Side-chain swaps in a minibinder against a nuclear transport factor 2 family protein

The target is a nuclear transport factor 2 family protein from Actinomycetes: MLKAFEAGDADAVLARLTDDATWWVAGDLPISGDHDKAGISQMVTGIAAMAAGPIKFTPVGFTAEGDRVSVETESEADLKNGKHYSNKYHLVFEFEGDRISRIREYTDTKRVHEIMFA

The starting minibinder is: MSRREIRGASGFYHYSSFALALAVSDLRRENGRTFDPDDLDRLEELHARAQAAMQARLERALAS

The two are predicted to dock like this:
């Protein structure tokens, strides 16, 4: 089990990716677009600075075929800035062998902007 | 907005996605084969396990 919260979770995910893997986020947010492994390693820094309590994740549907799995999920959390965040997501994971080669992440980007970047 | 603030927002936003990435990876390695519809119950179980582990680590970080 990984010990360091932010660094350990990023390292665990990075170990699961191909060398040229990308994580894409929909929209025009500061975090939107394609991220390589260096960018992915930085995605989790500072999460403790924003969350005011538990972060709930609720998977609501899965679809899988071949080297691809699509996951529908919902999240909710209270933030230290006093706002409540809730959203719905669709993530597509693609594999090469036993490693993830591509992640595409879709969500309500207006909600992300208003709660996290506005 | 500083780089630290942007990374903080990014980290919070992607936290749930990391639990899912770990779960789908664990399923792939456990099966050693391509995915099919019969894998969905196991994927849900692996995701709940990853989410619980990550949430426990987050709770410890928030308490410090």
């Amino acid at each position: 089990m990984l010990k360091a919260f932010e660094a350990g979770d990023a390292d665990a995910v990075l170990a699961r990716l191909t060398d040229d893997a990308t994580w894409w986020v929909a929209g025009d947010l500061p975090i939107s677009g394609d991220h390589d492994k260096a960018g992915i390693s930085q995605m989790v820094t500072g999460i403790a600075a924003m969350a005011a309590g538990p972060i709930k994740f609720t998977p609501v549907g899965f679809t899988a075929e071949g080297d691809r799995v699509s996951v529908e999920t919902e999240s909710e959390a209270d933030l230290k800035n006093g706002k409540h965040y809730s959203n719905k997501y669709h993530l597509v994971f693609e594999f090469e062998g036993d490693r993830i080669s591509r992640i595409r992440e879709y969500t309500d980007t207006k909600r992300v902007h208003e709660i996290m970047f506005a | 907005m500083s780089r630290r603030e942007i990374r903080g927002a990014s980290g919070f936003y992607h936290y749930s996605s990391f639990a899912l990435a770990l779960a789908v990876s664990d399923l792939r390695r456990e099966n050693g084969r391509t995915f099919d519809p019969d894998d969905l119950d196991r994927l849900e179980e692996l995701h709940a396990r990853a989410q619980a582990a990550m949430q426990a680590r987050l709770e410890r970080a928030l308490a410090s």

All structures and outcomes here are computed predictions rather than measurements.

The first mutant carries L62M, at a leucine near the end of the binder's second helix that rests against target A48. Can we make this swap without losing binding? Yes, predicted binding holds steady. Methionine keeps the A48 contact, so either hydrophobic side chain seems to serve. The starting design remains the reference, the best design so far, on which each new mutant is built and judged.

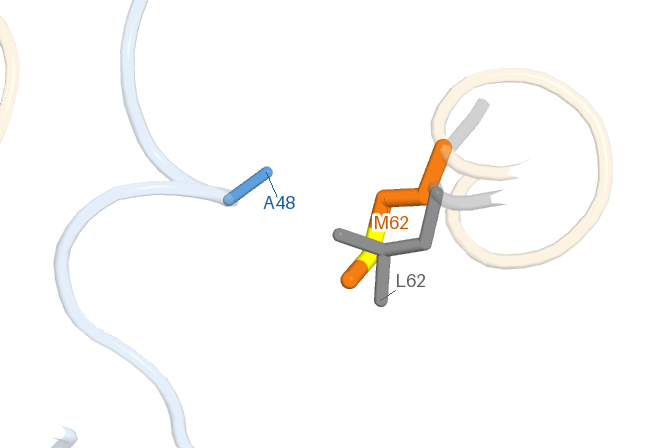
L62M beside target A48, with the old binder laid onto the new pose, the old side chain gray, the new one orange and target residues blue. In every panel, a dashed line is a polar contact in that particular model; some don't hold up in repeat predictions, and the text doesn't count them.

Binder A9, in the first helix, touches target M50 and F117, while binder R57, in the second, meets target F5 and forms a salt bridge with D9. Does A9L/R57Q bind more or less tightly than the reference? Less tightly, by prediction. The leucine adds target M116, but the glutamine finds no lasting partner. Crowding at position 9 or the lost salt bridge could be responsible.

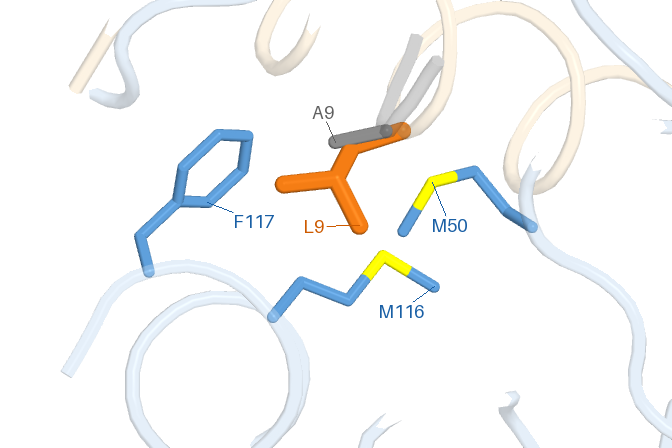
A9L among target M50, M116 and F117.

R7L/E59L replaces a first-helix arginine that grazes target M43 and T45, and a second-helix glutamate with no stable contact. Which way does predicted affinity move? It stays put. Binder L7 only brushes target M43, and L59 settles against target G53 and P54. Contacts elsewhere both come and go, so the added hydrophobic surface brings no apparent net benefit.

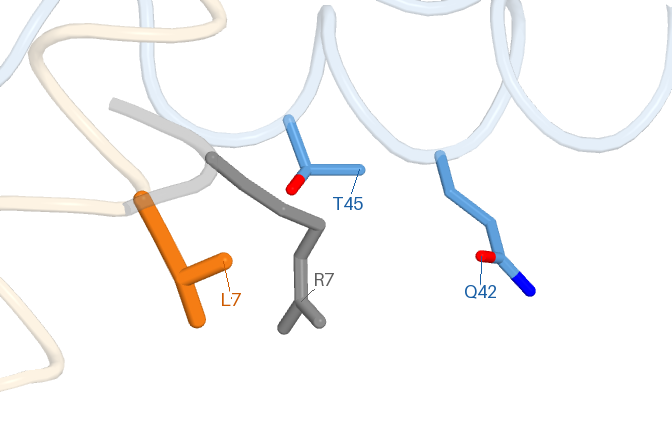
R7L near target Q42 and T45.

Binder G8 skims the target around G46, and R57 holds its salt bridge to target D9. Can we introduce G8E/R57L without a cost? Yes, binding is expected to hold. The glutamate lies against target G46 and A49, while the leucine hardly reaches D9. The salt bridge looks dispensable, unless the new glutamate is making up for it.

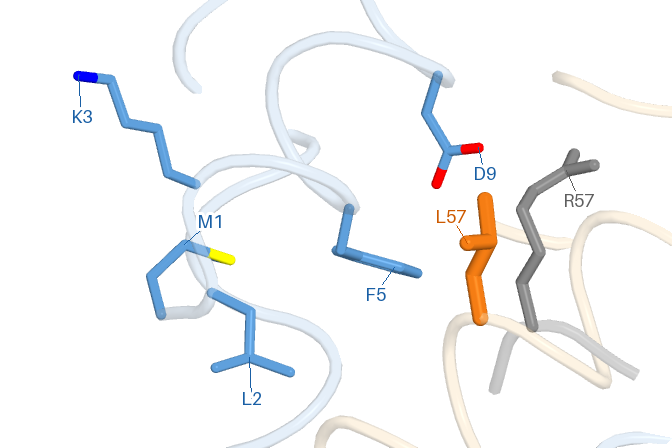
R57L with target L2, F5 and D9 among its neighbors.

L40A trims a second-helix leucine that leans on target F62. Is this mutant a tighter or a weaker binder? Neither, according to the prediction. Alanine has no persistent contact with the target, which suggests that the leucine contributes little here.

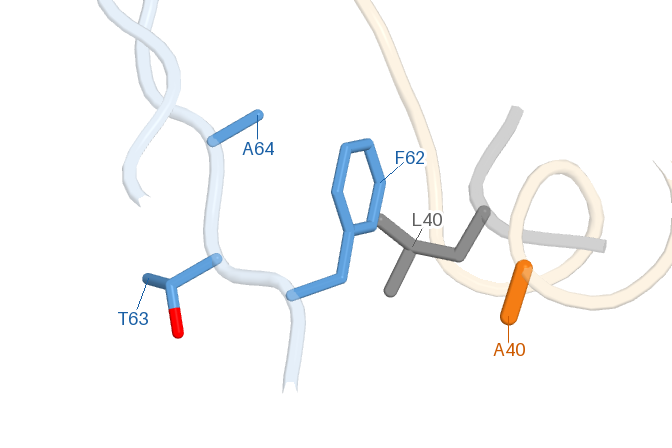
L40A near target F62, T63 and A64.

Binder H14, in the first helix, sits among target W23, I31 and M43, whereas E44, in the second, has no regular partner. Where does affinity go with H14F/E44M? Upward, in the prediction, and this mutant becomes the reference. Phenylalanine keeps the histidine's neighbors and adds target V25 and H35, while the methionine reaches target P59. Both swaps put nonpolar side chains against largely nonpolar surface, a plausible source of the gain, though neither can be credited alone.

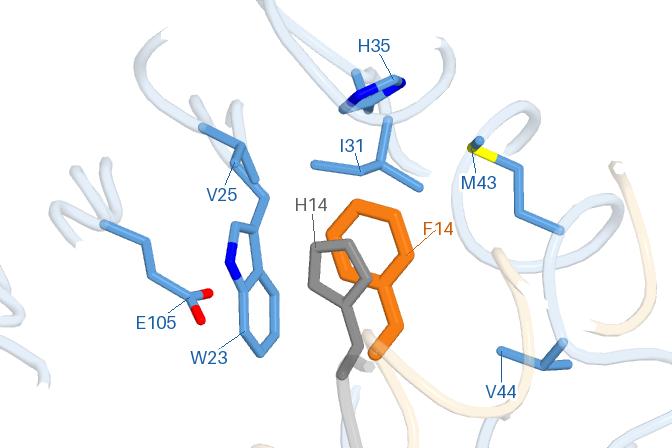
H14F among target W23, V25, I31, H35 and M43.

In the first helix, binder F12 nestles among target M50, A51, I55, A77, L79 and M116. Is F12P safe for binding? No, predicted binding drops. Proline reaches only target I47, M50 and L79, and the backbone hydrogen bond from binder G11 to target M43 disappears. Small and lacking a backbone NH, proline probably both underfills the pocket and disturbs the helix.

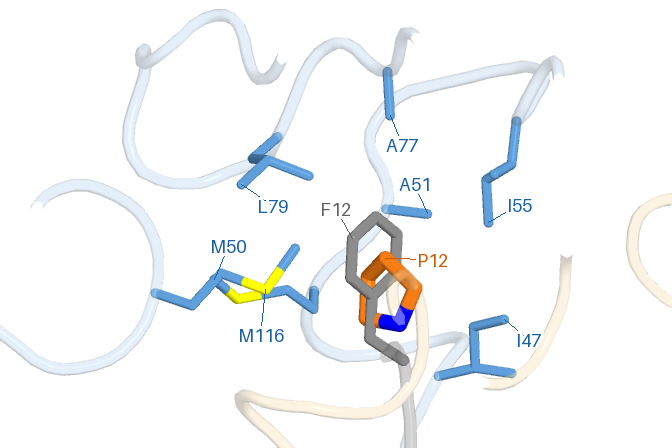
F12P with target I47, M50, I55, L79 and M116 around it.

R33A removes an arginine in the loop between the binder's helices, where it touches target G97 and D98. Does the mutant hold on more or less tightly? About equally, as modelled. Alanine just grazes G97, so the long side chain's contacts appear to matter little. The reference keeps its arginine.

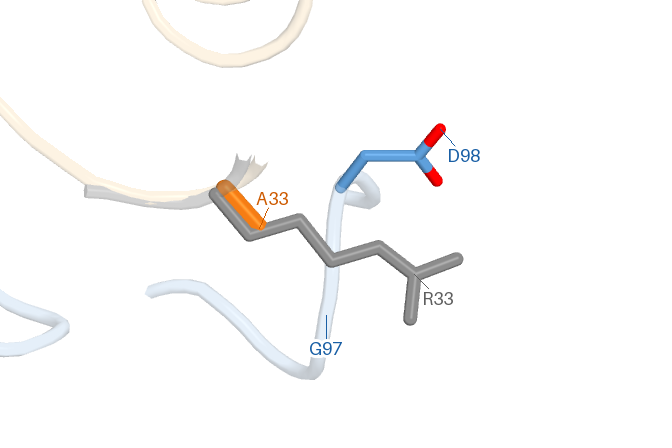
R33A beside target G97 and D98.

Binder Y15, in the first helix, contacts target F5, I47 and I55 and hydrogen-bonds to D9. Binder L43, in the second, lies against target F62 and V71. In which direction does Y15F/L43K take affinity? The prediction points downward. Without the hydroxyl, F15 loses the hydrogen bond and retains only target I55, while the lysine leaves the hydrophobic patch. Either the missing bond or a charge in a nonpolar spot could explain the drop.

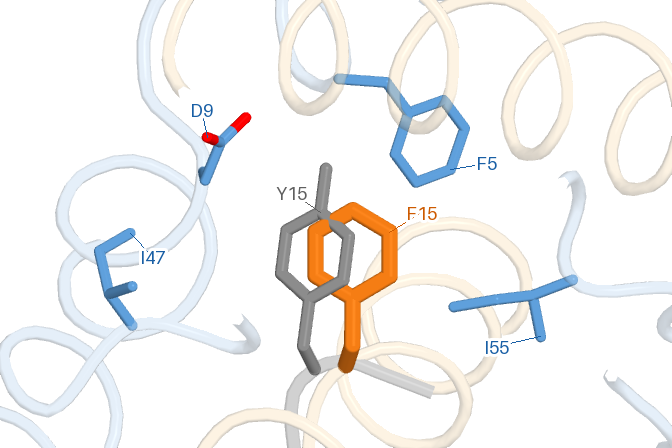
Y15F with target F5, D9, I47 and I55.

Binder F18, in the first helix, is surrounded by target D9, A10, V13, W23, I40 and V44. Can we add a hydroxyl with F18Y and keep binding? No, it is predicted to weaken. Tyrosine keeps all these neighbors and even hydrogen-bonds to the backbone of target I40, but binder Y15 loses its bond to target D9. This mostly hydrophobic pocket may take a polar group poorly, even one that finds a partner.

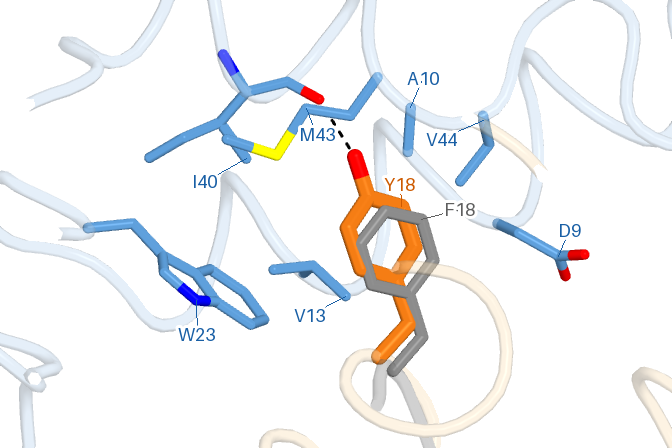
F18Y among target A10, V13, W23, I40 and V44.

L43S changes only the binder leucine that meets target F62 and V71. Is binding stronger or weaker than in the reference? Far weaker, by prediction. Serine still touches F62 but loses V71, and distant contacts go too, including binder I6 with target P30. The leucine's hydrophobic bulk may help seat the whole binder, which a small polar side chain would do poorly.

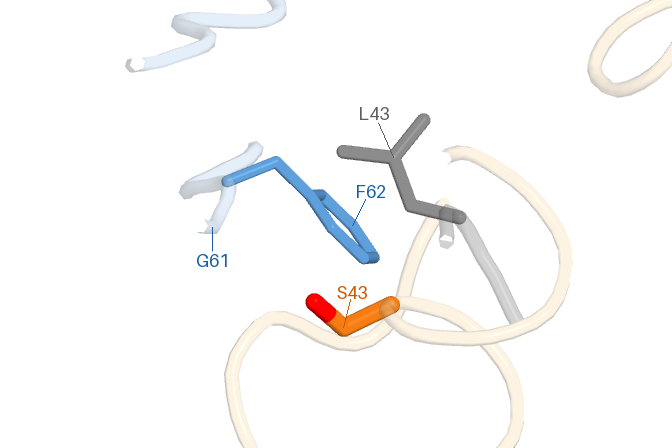
L43S near target G61 and F62, with the old binder laid onto the new pose.

Binder T34, in the connecting loop, makes no consistent target contact in the reference. Which way does affinity shift with T34P? Predicted affinity rises, and the proline joins H14F/E44M in the reference. It rests against target G66, and elsewhere binder F14 gains target I40. Proline restricts the backbone, so it may hold this loop in a shape that suits the target.

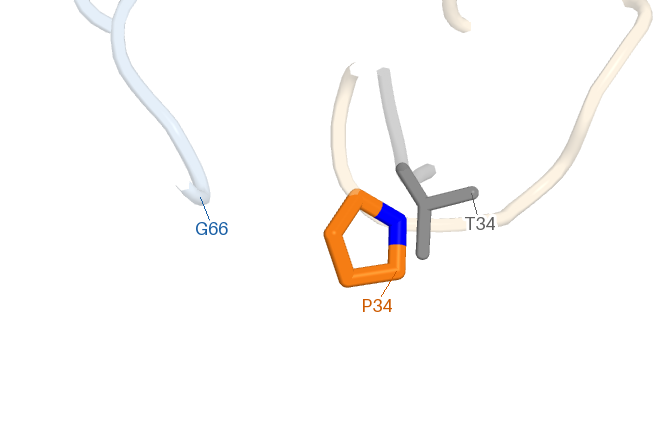
T34P beside target G66.

Binder Y15 now touches target F5 and I47 and hydrogen-bonds to D9. Can we make Y15V without giving up binding? No, the computed binding falls. Valine keeps only I47, being too short to span the site and having no hydroxyl to offer the aspartate. Together with the earlier mutant containing Y15F, this suggests that the site favors tyrosine's reach and polar tip.

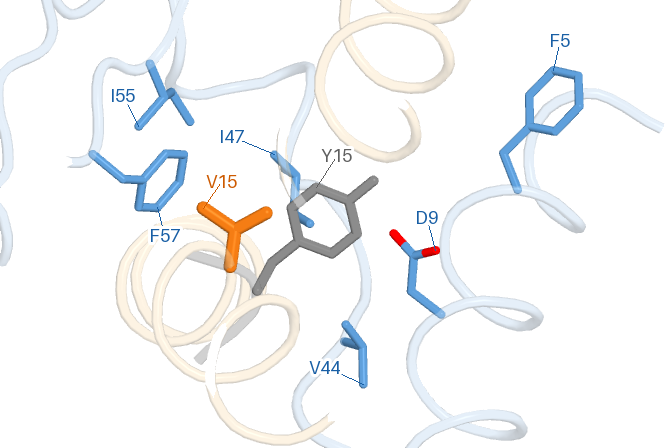
Y15V with target F5, D9, V44, I47 and I55.

In the second helix, binder Q51 lies against target F57 and hydrogen-bonds to its backbone. Does Q51F bind more or less strongly? Less strongly, the prediction says. The ring touches target I55 and F57 but cannot form the hydrogen bond. Extra nonpolar contact apparently fails to repay the loss of a partner for the target's backbone.

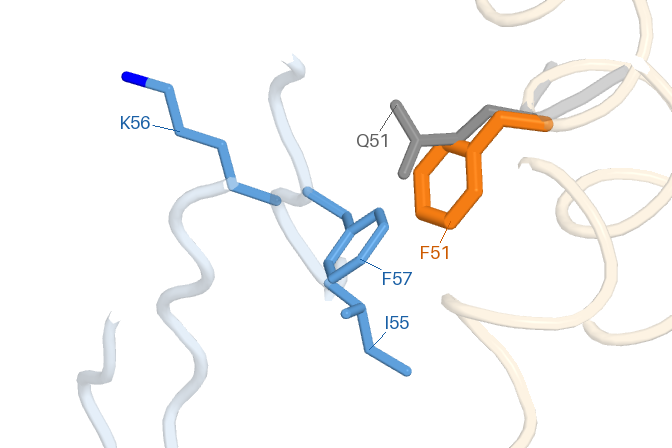
Q51F alongside target I55, K56 and F57.

Further along that helix, binder M54 touches target D9, and binder Q55 meets target P54 while hydrogen-bonding to the backbone of I55. What does M54L/Q55F do to affinity? It lowers the predicted affinity. Leucine keeps the D9 contact, and phenylalanine lies along target P54, I55 and K56 without the hydrogen bond. The resemblance to Q51F makes that bond a suspect, but M54L may also contribute.

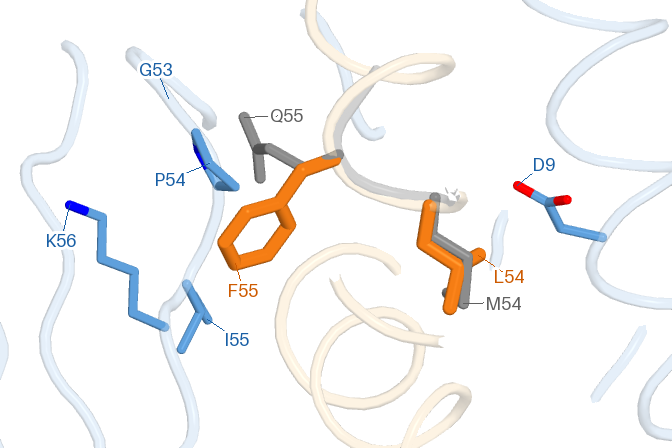
M54L/Q55F with target D9, P54, I55 and K56.

Binder H47, also in the second helix, touches target P59 and hydrogen-bonds to the backbone of F57. Can H47F go in without harming binding? No, predicted binding falls sharply. Phenylalanine contacts both F57 and P59, but has no ring nitrogen for the hydrogen bond. The same swap was part of a gain at position 14, in hydrophobic surroundings, whereas here histidine's polarity seems to be what counts.

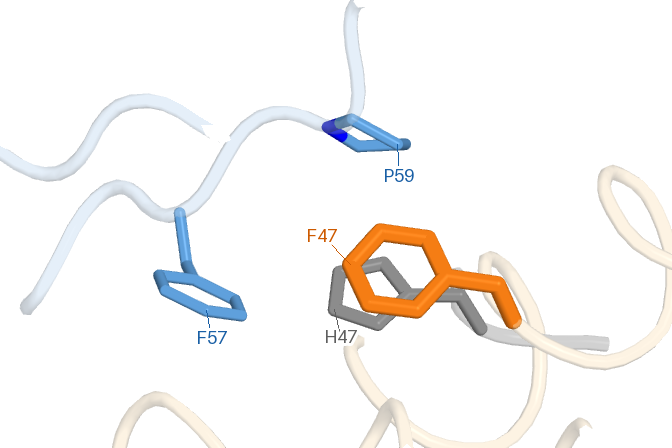
H47F beside target F57 and P59.

Early in the first helix, binder A9 contacts target M50, M116 and F117, while S10 lightly brushes target P30, I31, M43 and F117. Is A9I/S10W a tighter or a looser binder? Looser, as modelled. Isoleucine keeps alanine's partners and tryptophan presses on target I31, H35 and M43, but binder Y13 loses target V112 and M116. The added bulk may push the helix out of its fit, though the two swaps cannot be separated.

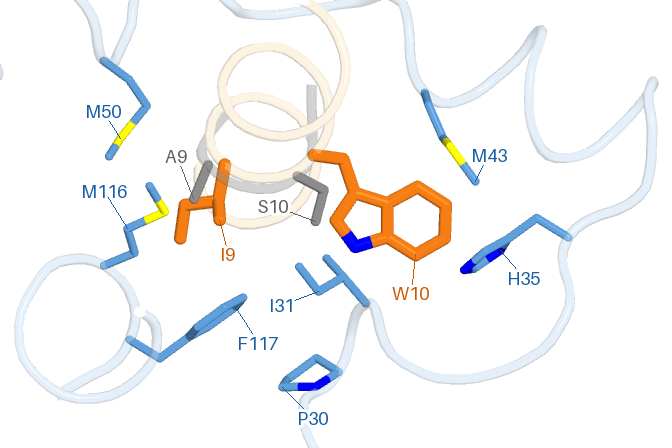
A9I/S10W among target I31, H35, M43, M50, M116 and F117.

In the loop, binder F35 sits against target A64, V69 and F95. Which way does F35L move affinity? Upward, by prediction, so this mutant becomes the reference. Leucine keeps V69 and trades A64 and F95 for target F62, while binder F12 and Y15 pick up contacts elsewhere. A smaller hydrophobic side chain may let the binder settle better, although the local contacts alone do not explain the gain.

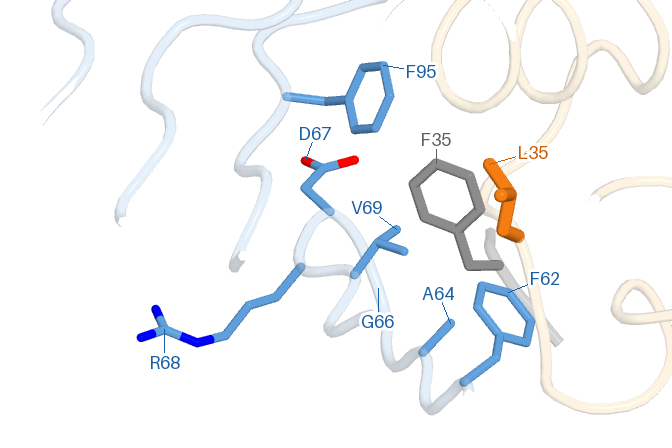
F35L with target F62, A64, V69 and F95.

F18Q/L43V alters both the binder phenylalanine in the pocket around target V13, W23 and I40 and the binder leucine on target F62. Does it bind more or less tightly than the reference? Much less tightly, in the prediction. Glutamine retains only target V13 and V44, while valine still touches F62. A polar, poorly filled pocket is a likely cause, but L43S shows that position 43 is sensitive too, so both swaps may share the cost.

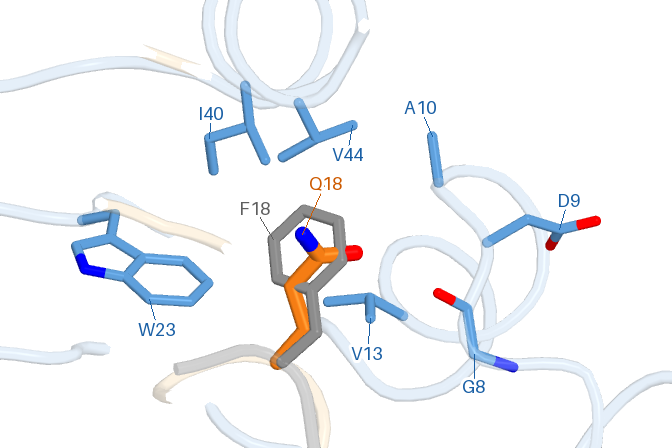
F18Q among target A10, V13, W23, I40 and V44.

The best design overall carries H14F/T34P/F35L/E44M and is predicted to bind far better than the start: MSRREIRGASGFYFYSSFALALAVSDLRRENGRPLDPDDLDRLMELHARAQAAMQARLERALAS

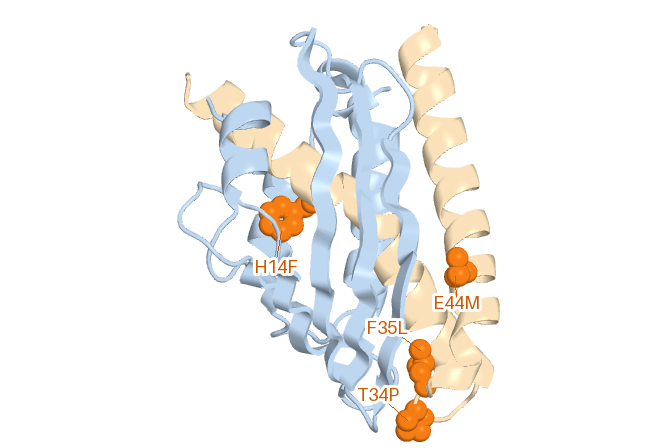
The final complex, with the target pale blue, the binder pale orange and the side chains that differ from the start as orange spheres.

Against this target, the predictions favor a first helix that fills hydrophobic pockets with aromatic side chains. That means phenylalanine at binder positions 12 and 18, and tyrosine at 15, where it can hydrogen-bond to target D9. Phenylalanine at 14 is favored as a pair with methionine at 44 in the second helix. Binder Y13 also sits deep in the modelled interface and bonds to target E105, although no mutant tests it.

In the second helix, the predictions favor leucine at 43 and polar side chains that hydrogen-bond to the backbone of the target's strand at I55 and F57: binder H47 above all, then Q51 and probably Q55. The connecting loop does best with proline at 34 and leucine at 35. Binder positions 33, 40 and 62 tolerate the swaps tried, as do 7, 8, 57 and 59 in the pairs R7L/E59L and G8E/R57L.

The changes to avoid, on these predictions, are polar groups at binder positions 18 and 43, proline at 12, a short side chain at 15, extra bulk at 9 and 10 together, and phenylalanine in place of a side chain that hydrogen-bonds to the target's backbone.